# Antibody Fv design against a DUF1876 domain-containing protein

The target was a DUF1876 domain-containing protein from Acidobacteriota: MQTQLKKQFAPIANDEKRIDVSIENGQAVIKMATWTDGLGWNTQKTIALEAELVEDLHRALASARVRLRSAEIGEAVDGSARILGFPSSS

The starting Fv, numbered sequentially along each chain (H: heavy, L: light; target residues unprefixed): VH: QVQLQQWGAGLLKPSETLSLTCGVYGESLSRSFWSWVRQPPGKRLEWIGEINRRGSTNYHPSLKSRVTISLDMSKNQFSLNLTSVTAADTAVYFCARLSPSNLKGLAPWGQGTLVTVSS VL: DIQMTQSPSFVSASVGDRVTITCRASQGITMYLAWYQQKPGKAPKLVIYAASSLASGVPSRFSGSGSGTEFTLTISSLQPEDFATYYCQHFYQRPSFGQGTKLEIK

Modelled complex:
């Protein structure tokens, strides 16, 4: 019963961006908001994705996460020879 | 651990400017958003406005033309100015902290300042 | 702007009772909702944030639930110190408060 599948996940946010993810009408709905002077938080984009696209996006994001971590580690070791842990945030 | 203490004049005449200051202790202003809220006697809480750590503001539409919220990073204080006051601005005024990255509500709050505008 | 409506406006209850207060948003606010407790002459105190997360130092008899447009605050067994006025507030967009719910001793 597709109309009964609704889920709101915990928000992802920093002080400049908010990302809200939900399941609505059989799709993953992603909303991105930014802080706008005079308005505060304001939704900029809404994307609705079928499950097939969610799977592909997940793989792309997993690859991006690895590359972003490698860049952080590369910068952190430029002044010393040490091993740093990866950030735990997704 | 973070504490907010507020001060300013509590008795005003019509057309004067309300000016309140909130001192922040135990945290830098740069780590949070900062808000002012008021409560007219016997009435609901009313959000006035907020300022982020970059100085960008967002105000209640009914107050926007008269309100200014400012940061003073050197004193670790933020302030509220409300111009051209009337008896309708009589309320207890509170400052409060909001951490946007943690999605926490307003905490802590200042002790409150009763501002009375004489008729 | 998003309007917040609380119900009921008043609750009369006894120590030990279970109390539920409802807050409705005029449009979806996801989970950007907080609950506050205010006693006369005092500043509000944060009880629940992010719709369901318990604030530091708040007793576990307080709980929050909901997302989207419908939210509840529940006190599972009232204590004498719980008699106060309760406000919901959203911060999804320009923040606003509900009108409050006064919880009184029966």
């Amino acid at each position: 019963m597709q109309t009964q599948l609704k889920k709101q996940f915990a928000p992802i946010a920093n002080d400049e961006k908010r990302i809200d993810v939900s399941i609505e009408n059989g799709q993953a709905v992603i909303k991105m908001a930014t802080w706008t002077d005079g308005l505060g938080w304001n939704t900029q984009k809404t994307i609705a994705l079928e499950a097939e696209l969610v799977e592909d996006l997940h793989r792309a994001l997993a690859s991006a996460r690895v590359r972003l971590r490698s860049a952080e580690i590369g910068e952190a070791v430029d002044g010393s020879a040490r091993i740093l842990g990866f950030p735990s945030s997704s | 651990q973070v504490q907010l203490q507020q001060w300013g004049a509590g008795l005003l005449k019509p057309s004067e400017t309300l000016s309140l200051t909130c001192g922040v202790y135990g945290e830098s202003l740069s780590r949070s958003f900062w808000s002012w809220v008021r409560q007219p006697p016997g009435k609901r809480l009313e959000w006035i406005g907020e300022i982020n750590r970059r100085g960008s503001t967002n105000y209640h539409p009914s107050l926007k033309s008269r309100v200014t919220i400012s940061l003073d990073m050197s004193k670790n204080q933020f302030s509220l100015n409300l111009t051209s006051v009337t008896a309708a601005d009589t309320a207890v005024y509170f400052c409060a902290r909001l951490s946007p990255s943690n999605l926490k509500g307003l905490a802590p709050w200042g002790q409150g300042t009763l501002v009375t505008v004489s008729s | 702007d998003i309007q917040m409506t609380q119900s009921p406006s008043f609750v009369s209850a006894s120590v030990g009772d279970r109390v539920t207060i409802t807050c409705r948003a005029s449009q979806g606010i996801t989970m950007y909702l907080a609950w506050y407790q205010q006693k006369p002459g005092k500043a509000p105190k944060l009880v629940i944030y992010a719709a369901s997360s318990l604030a530091s130092g708040v007793p576990s008899r307080f709980s929050g639930s909901g997302s989207g447009t419908e939210f509840t605050l529940t006190i599972s067994s009232l204590q004498p110190e719980d008699f106060a006025t309760y406000y919901c507030q959203h911060f999804y967009q320009r923040p606003s408060f509900g009108q409050g719910t006064k919880l009184e001793i029966k």

All structures and binding changes here were predicted by a model, not measured.

## Round 1

Changing H:phenylalanine 33 to asparagine and L:tyrosine 32 to serine was expected to hurt badly. In the parent, here the starting design, H:Phe33 lay against Asp15 and Trp35, while L:Tyr32 contacted Pro11 and Arg18 and hydrogen-bonded to Asp20. The variant could not be placed reliably, but small polar side chains probably could not cover the same surface as two rings.

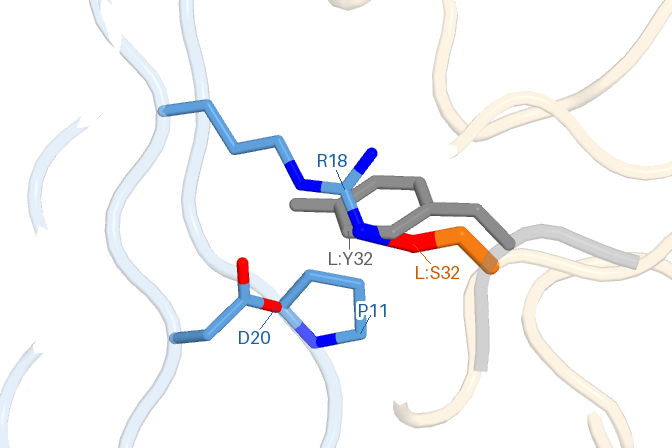
L:tyrosine 32 to serine, with the old side chain gray, the new one orange, and target Pro11, Arg18 and Asp20 blue. These views use one predicted model apiece and draw its polar contacts as dashes; the text counts only contacts that most of the models share.

## Round 2

H:phenylalanine 33 to glutamate, with L:phenylalanine 91 to tryptophan, was also expected to hurt greatly. L:Phe91 had bonded to Arg18 through its backbone, and the new contacts were uncertain. Glutamate may have been repelled by Asp15 while giving up the ring against Trp35, though its effect was not isolated.

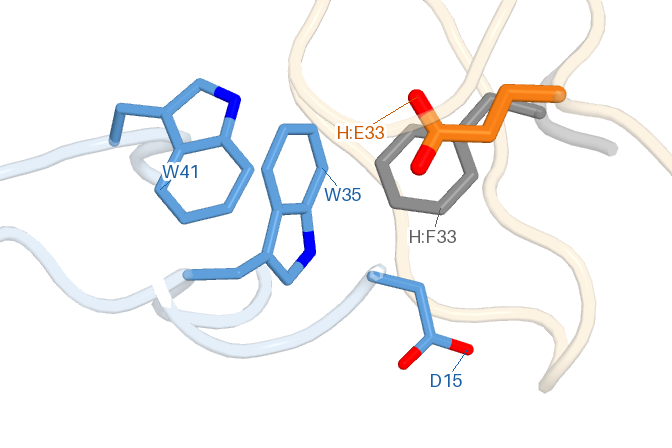
H:phenylalanine 33 to glutamate, beside target Asp15, Trp35 and Trp41.

## Round 3

Together, H:arginine 53 to histidine and H:proline 100 to lysine were expected to hurt. Both original residues had rested on Asp15, with the arginine forming a salt bridge. No dependable pose emerged, so a weakened hold on this acidic loop was only a plausible explanation.

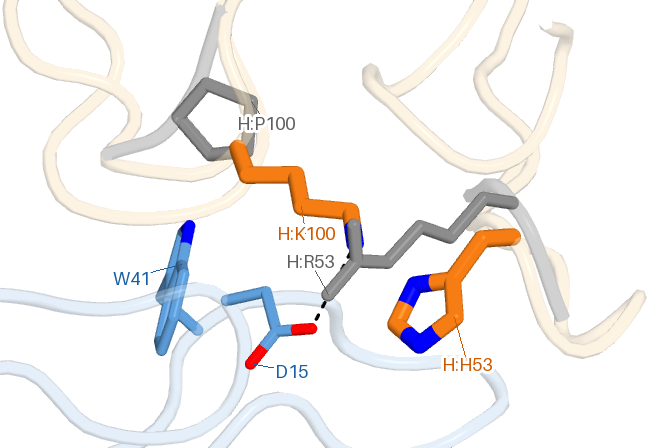
H:proline 100 to lysine and H:arginine 53 to histidine, near target Asp15 and Trp41.

## Round 4

This round changed H:threonine 57 to glutamine and L:tyrosine 92 to histidine, which was expected to hurt. H:Gln57 kept the backbone hydrogen bonds to Asp37 and Gly38. L:His92 kept the backbone bond to Arg18 but lost tyrosine's bond to Thr43. New contacts from H:Arg54 to Glu16 and L:Arg94 to Gly38 apparently did not compensate.

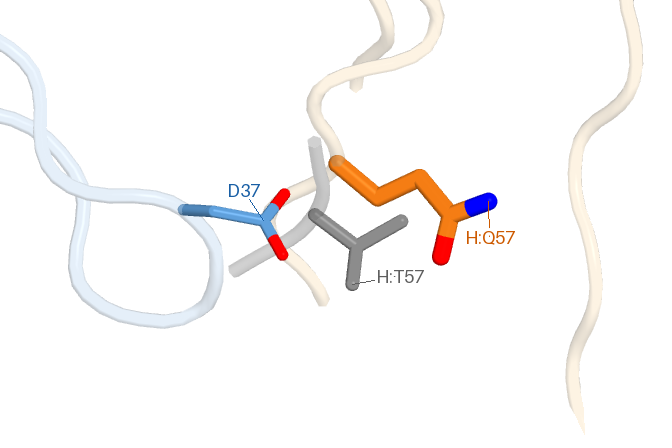
H:threonine 57 to glutamine, beside target Asp37.

## Round 5

H:asparagine 52 to serine plus H:arginine 54 to phenylalanine was expected to hurt severely. H:Asn52 had only grazed Trp35, whereas H:Arg54 had formed a salt bridge with Glu16. Losing that charge pair was a likely cause, although the variant's placement was too uncertain to tell.

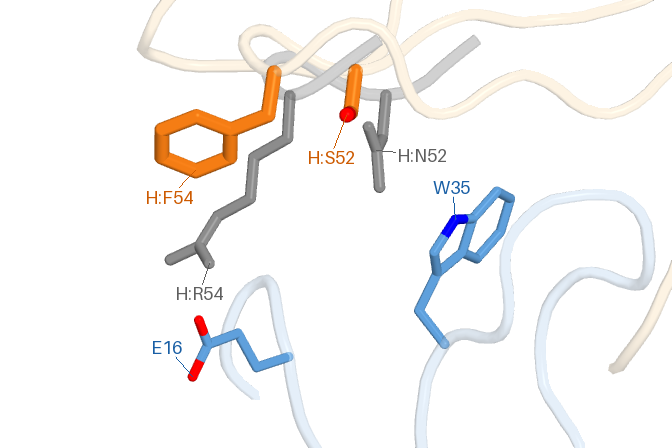
H:arginine 54 to phenylalanine and H:asparagine 52 to serine, near target Glu16 and Trp35.

## Round 6

Changing H:serine 56 to glycine and H:leucine 98 to tyrosine was expected to help, and this variant became the parent. Glycine gave up most of serine's contact with Trp35 and Asp37. Where leucine had made no consistent contact, H:Tyr98 hydrogen-bonded to Trp41, and H:Pro100 now met Trp41 too. Tyrosine's longer reach and polar tip may explain the gain, but neither change was tested alone.

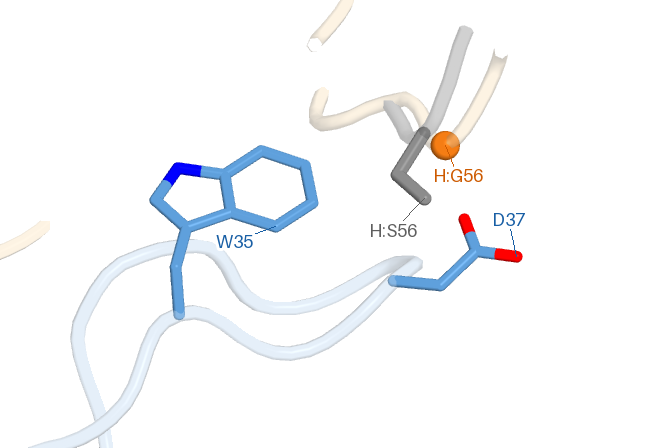
H:serine 56 to glycine, beside target Trp35 and Asp37.

## Round 7

H:serine 101 to proline with L:tyrosine 32 to tryptophan was expected to make little difference, so the parent stayed. Proline lost serine's contact with Asn14 and only brushed Asp15. Tryptophan preserved tyrosine's contacts, and L:Thr30 gained a hydrogen bond to Asp20. Possibly offsetting this, H:Phe33 left Asp15, and the bonds from H:Thr57 to Asp37 and H:Tyr98 to Trp41 disappeared.

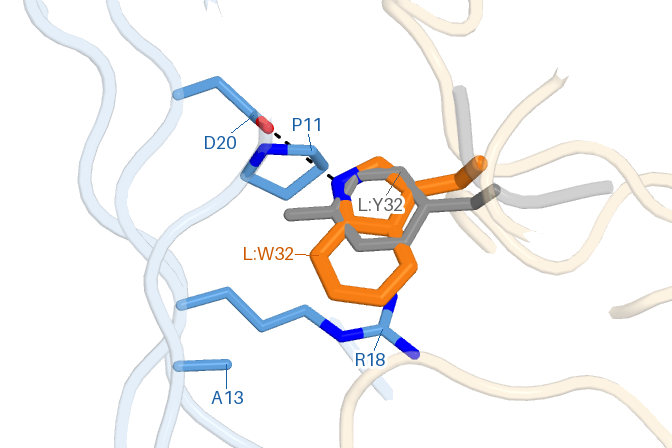
L:tyrosine 32 to tryptophan, among target Pro11, Ala13, Arg18 and Asp20.

## Round 8

The exchange of L:phenylalanine 91 to tyrosine and L:tyrosine 92 to phenylalanine was expected to be neutral and was not kept. Both positions still bonded to Arg18 through the backbone, which needs no side-chain hydroxyl. L:Tyr92 already lacked its Thr43 bond in this parent. Elsewhere, H:Pro100 lost contact with Trp41.

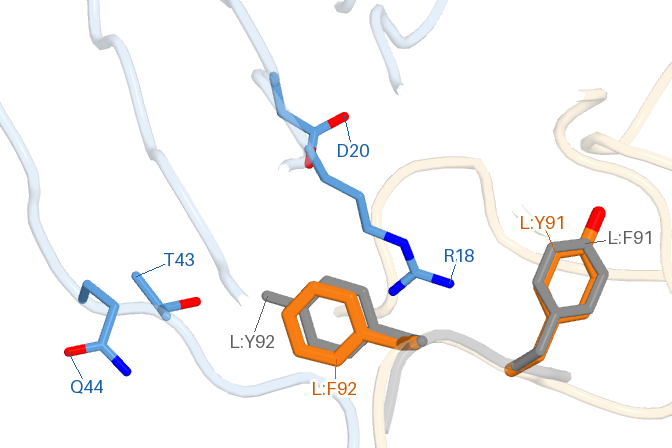
L:tyrosine 92 to phenylalanine and L:phenylalanine 91 to tyrosine, near target Arg18, Asp20, Thr43 and Gln44.

## Round 9

H:asparagine 58 to aspartate and L:tyrosine 92 to asparagine were expected to hurt. Yet H:Asp58 stayed against Trp35, Leu39 and Gly40, adding contact with Gly38 and a hydrogen bond to the Gly40 backbone. L:Asn92 kept the Arg18 bond. These contacts did not explain the result; burying a charge or removing a ring may have carried a cost.

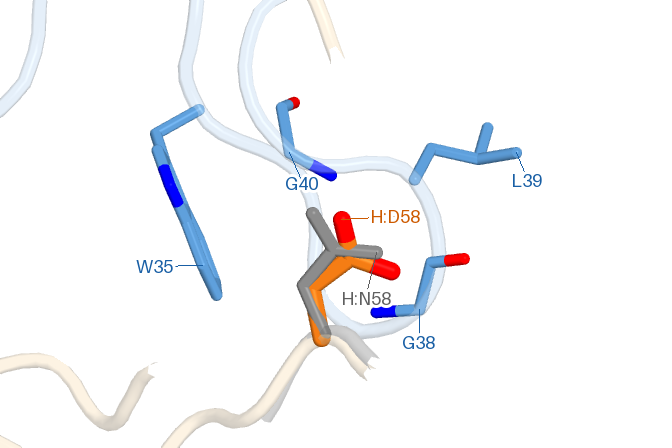
H:asparagine 58 to aspartate, beside target Trp35, Gly38, Leu39 and Gly40.

## Round 10

Next came H:asparagine 52 to lysine and H:arginine 54 to tyrosine, a pair expected to hurt. H:Lys52 kept the Trp35 contact and took over the Glu16 salt bridge, while H:Tyr54 found no lasting partner. H:Tyr98 and H:Pro100 lost their Trp41 contacts, and H:Ser101 lost Asn14. Moving the positive charge may therefore have disturbed CDR-H3.

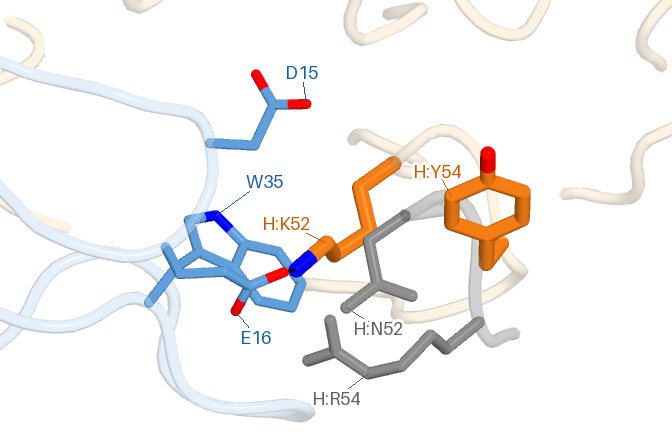
H:asparagine 52 to lysine and H:arginine 54 to tyrosine, near target Asp15, Glu16 and Trp35.

## Round 11

Combining L:tyrosine 32 to tryptophan with L:phenylalanine 91 to tyrosine was expected to help, giving a new parent. Both positions kept their contacts. Around them, L:Ala50 reached Pro11, L:Thr30 bonded to Asp20 and L:Tyr92 regained Thr43, although the heavy-chain losses at Asp15, Asp37 and Trp41 from round 7 recurred.

The larger ring may have seated the light chain better. Each change had earlier appeared in a neutral pair, so the benefit seemed to depend on what accompanied it.

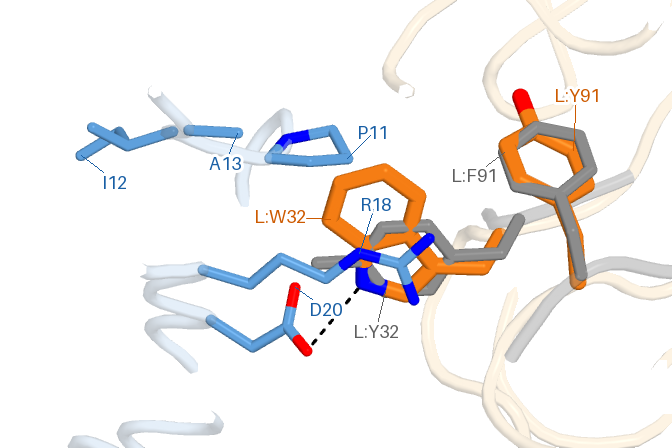
L:tyrosine 32 to tryptophan and L:phenylalanine 91 to tyrosine, near target Pro11, Arg18 and Asp20.

## Round 12

H:arginine 53 to histidine, now with H:asparagine 102 to serine, was expected to help, and both were carried forward. Histidine gave up the Asp15 salt bridge and only skimmed Glu16; H:102 made no stable target contact before or after. However, H:Thr57 recovered its backbone bond to Asp37, and H:Pro100 settled against Asp15, suggesting an indirect gain. In hindsight, the lysine was the likelier problem in round 3, though that parent differed.

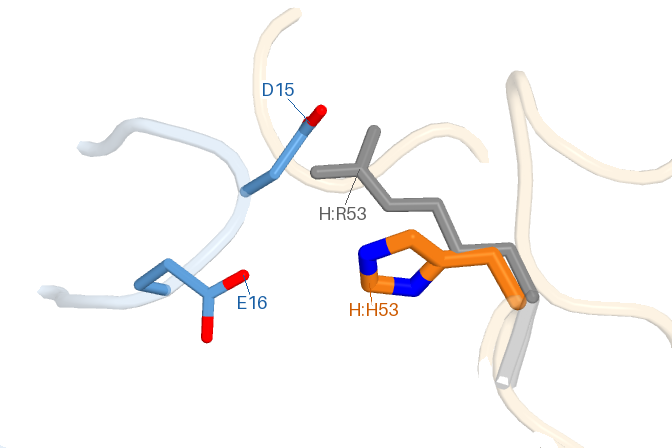
H:arginine 53 to histidine, beside target Asp15 and Glu16.

## Round 13

Reverting H:glycine 56 to serine and L:tryptophan 32 to tyrosine was expected to hurt greatly. Serine restored closer contact with Trp35 and Asp37, and tyrosine kept tryptophan's partners. The losses lay elsewhere: L:Ala50 left Pro11, and the hydrogen bonds from L:Thr30 to Asp20 and H:Ser101 to Asp15 broke. This fitted the idea that tryptophan supported its neighbours' contacts.

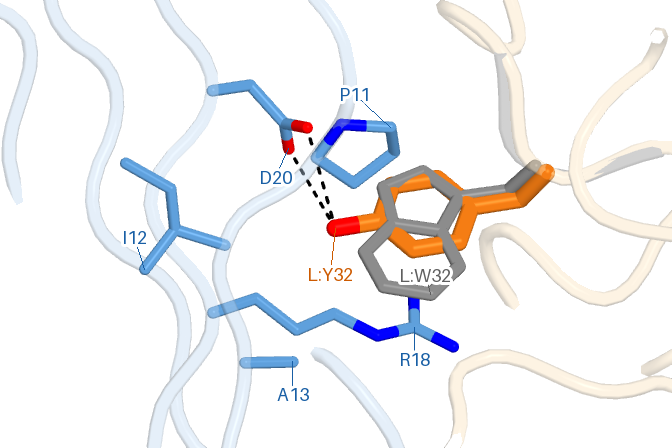
L:tryptophan 32 to tyrosine, among target Pro11, Ile12, Ala13, Arg18 and Asp20.

## Round 14

L:tyrosine 91 to valine alongside L:arginine 94 to tyrosine was expected to hurt badly. Valine retained the backbone bond to Arg18, and L:94 still only brushed Gly38, now also Leu39. L:Trp32 gained Ala13, but H:Phe33 lost Trp41 and H:Ser101 lost its Asp15 bond. The ring at L:91 may have braced the heavy-chain loops, though removing arginine's charge could also have mattered.

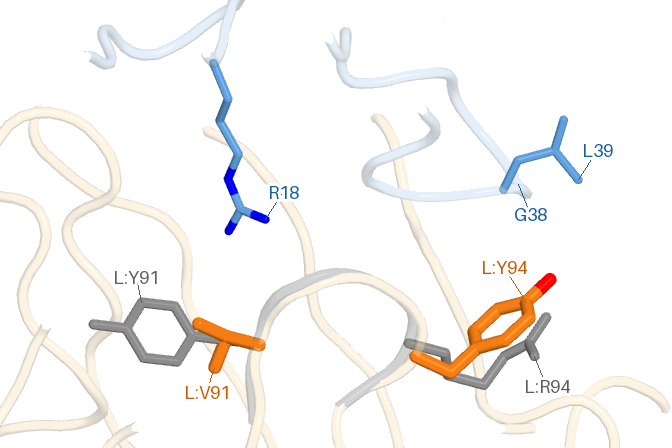
L:tyrosine 91 to valine and L:arginine 94 to tyrosine, near target Arg18, Gly38 and Leu39.

## Round 15

Changing L:methionine 31 to serine and L:tryptophan 32 to tyrosine was expected to hurt severely. Methionine had lain across Gln8 and Pro11, whereas serine scarcely reached Gln8. Tyrosine kept tryptophan's partners, but L:Thr30 and H:Ser101 again lost their hydrogen bonds, and H:Pro100 left Trp41. Less nonpolar bulk around Pro11 probably loosened the fit.

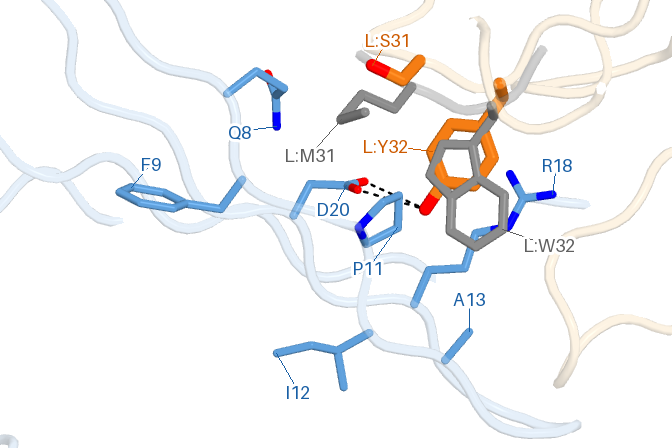
L:tryptophan 32 to tyrosine and L:methionine 31 to serine, near target Gln8, Pro11, Arg18 and Asp20.

## The resulting design and the target's preferences

The best design came from round 12, also carried the changes from rounds 6 and 11, and was predicted to bind far better than the start: VH: QVQLQQWGAGLLKPSETLSLTCGVYGESLSRSFWSWVRQPPGKRLEWIGEINHRGGTNYHPSLKSRVTISLDMSKNQFSLNLTSVTAADTAVYFCARYSPSSLKGLAPWGQGTLVTVSS VL: DIQMTQSPSFVSASVGDRVTITCRASQGITMWLAWYQQKPGKAPKLVIYAASSLASGVPSRFSGSGSGTEFTLTISSLQPEDFATYYCQHYYQRPSFGQGTKLEIK

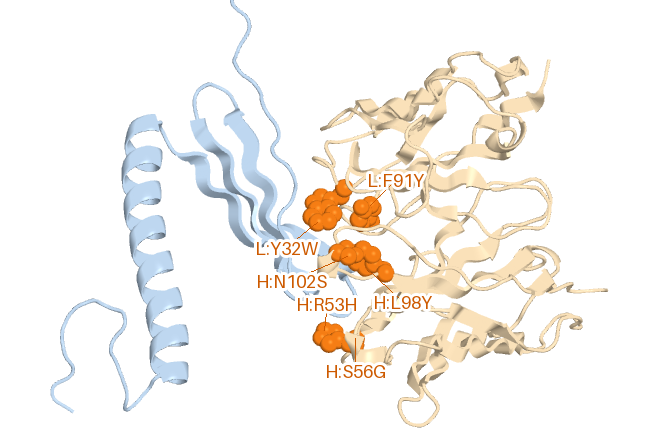
The final complex, with the target pale blue, the binder pale orange and side chains differing from the start as orange spheres.

Because changes came in pairs, preferences at single positions remained inferences. On the light chain, the predictions favored bulk around Pro11: methionine at L:31 and tryptophan at L:32, which joined L:Thr30 in hydrogen-bonding to Asp20. L:91 and L:92 held Arg18 through their backbones, yet fared best with tyrosine or phenylalanine.

On the heavy chain, they favored an aromatic H:Phe33 against Trp35 and Trp41, neutral H:Asn52 and H:Asn58 beside Trp35, and a positive H:Arg54 facing Glu16. The H:Thr57 backbone held Asp37 and Gly38, next to a small H:Gly56. In CDR-H3, H:Tyr98 finally bonded to Arg18, compact H:Pro100 and H:Ser101 met Asp15, and nonpolar H:Leu103 covered Pro11 and Ala13. The H:53 salt bridge appeared dispensable.

The predictions argued against polar or acidic replacements at H:33, uncharged rings at H:54, and smaller side chains at L:31, L:32 or L:91.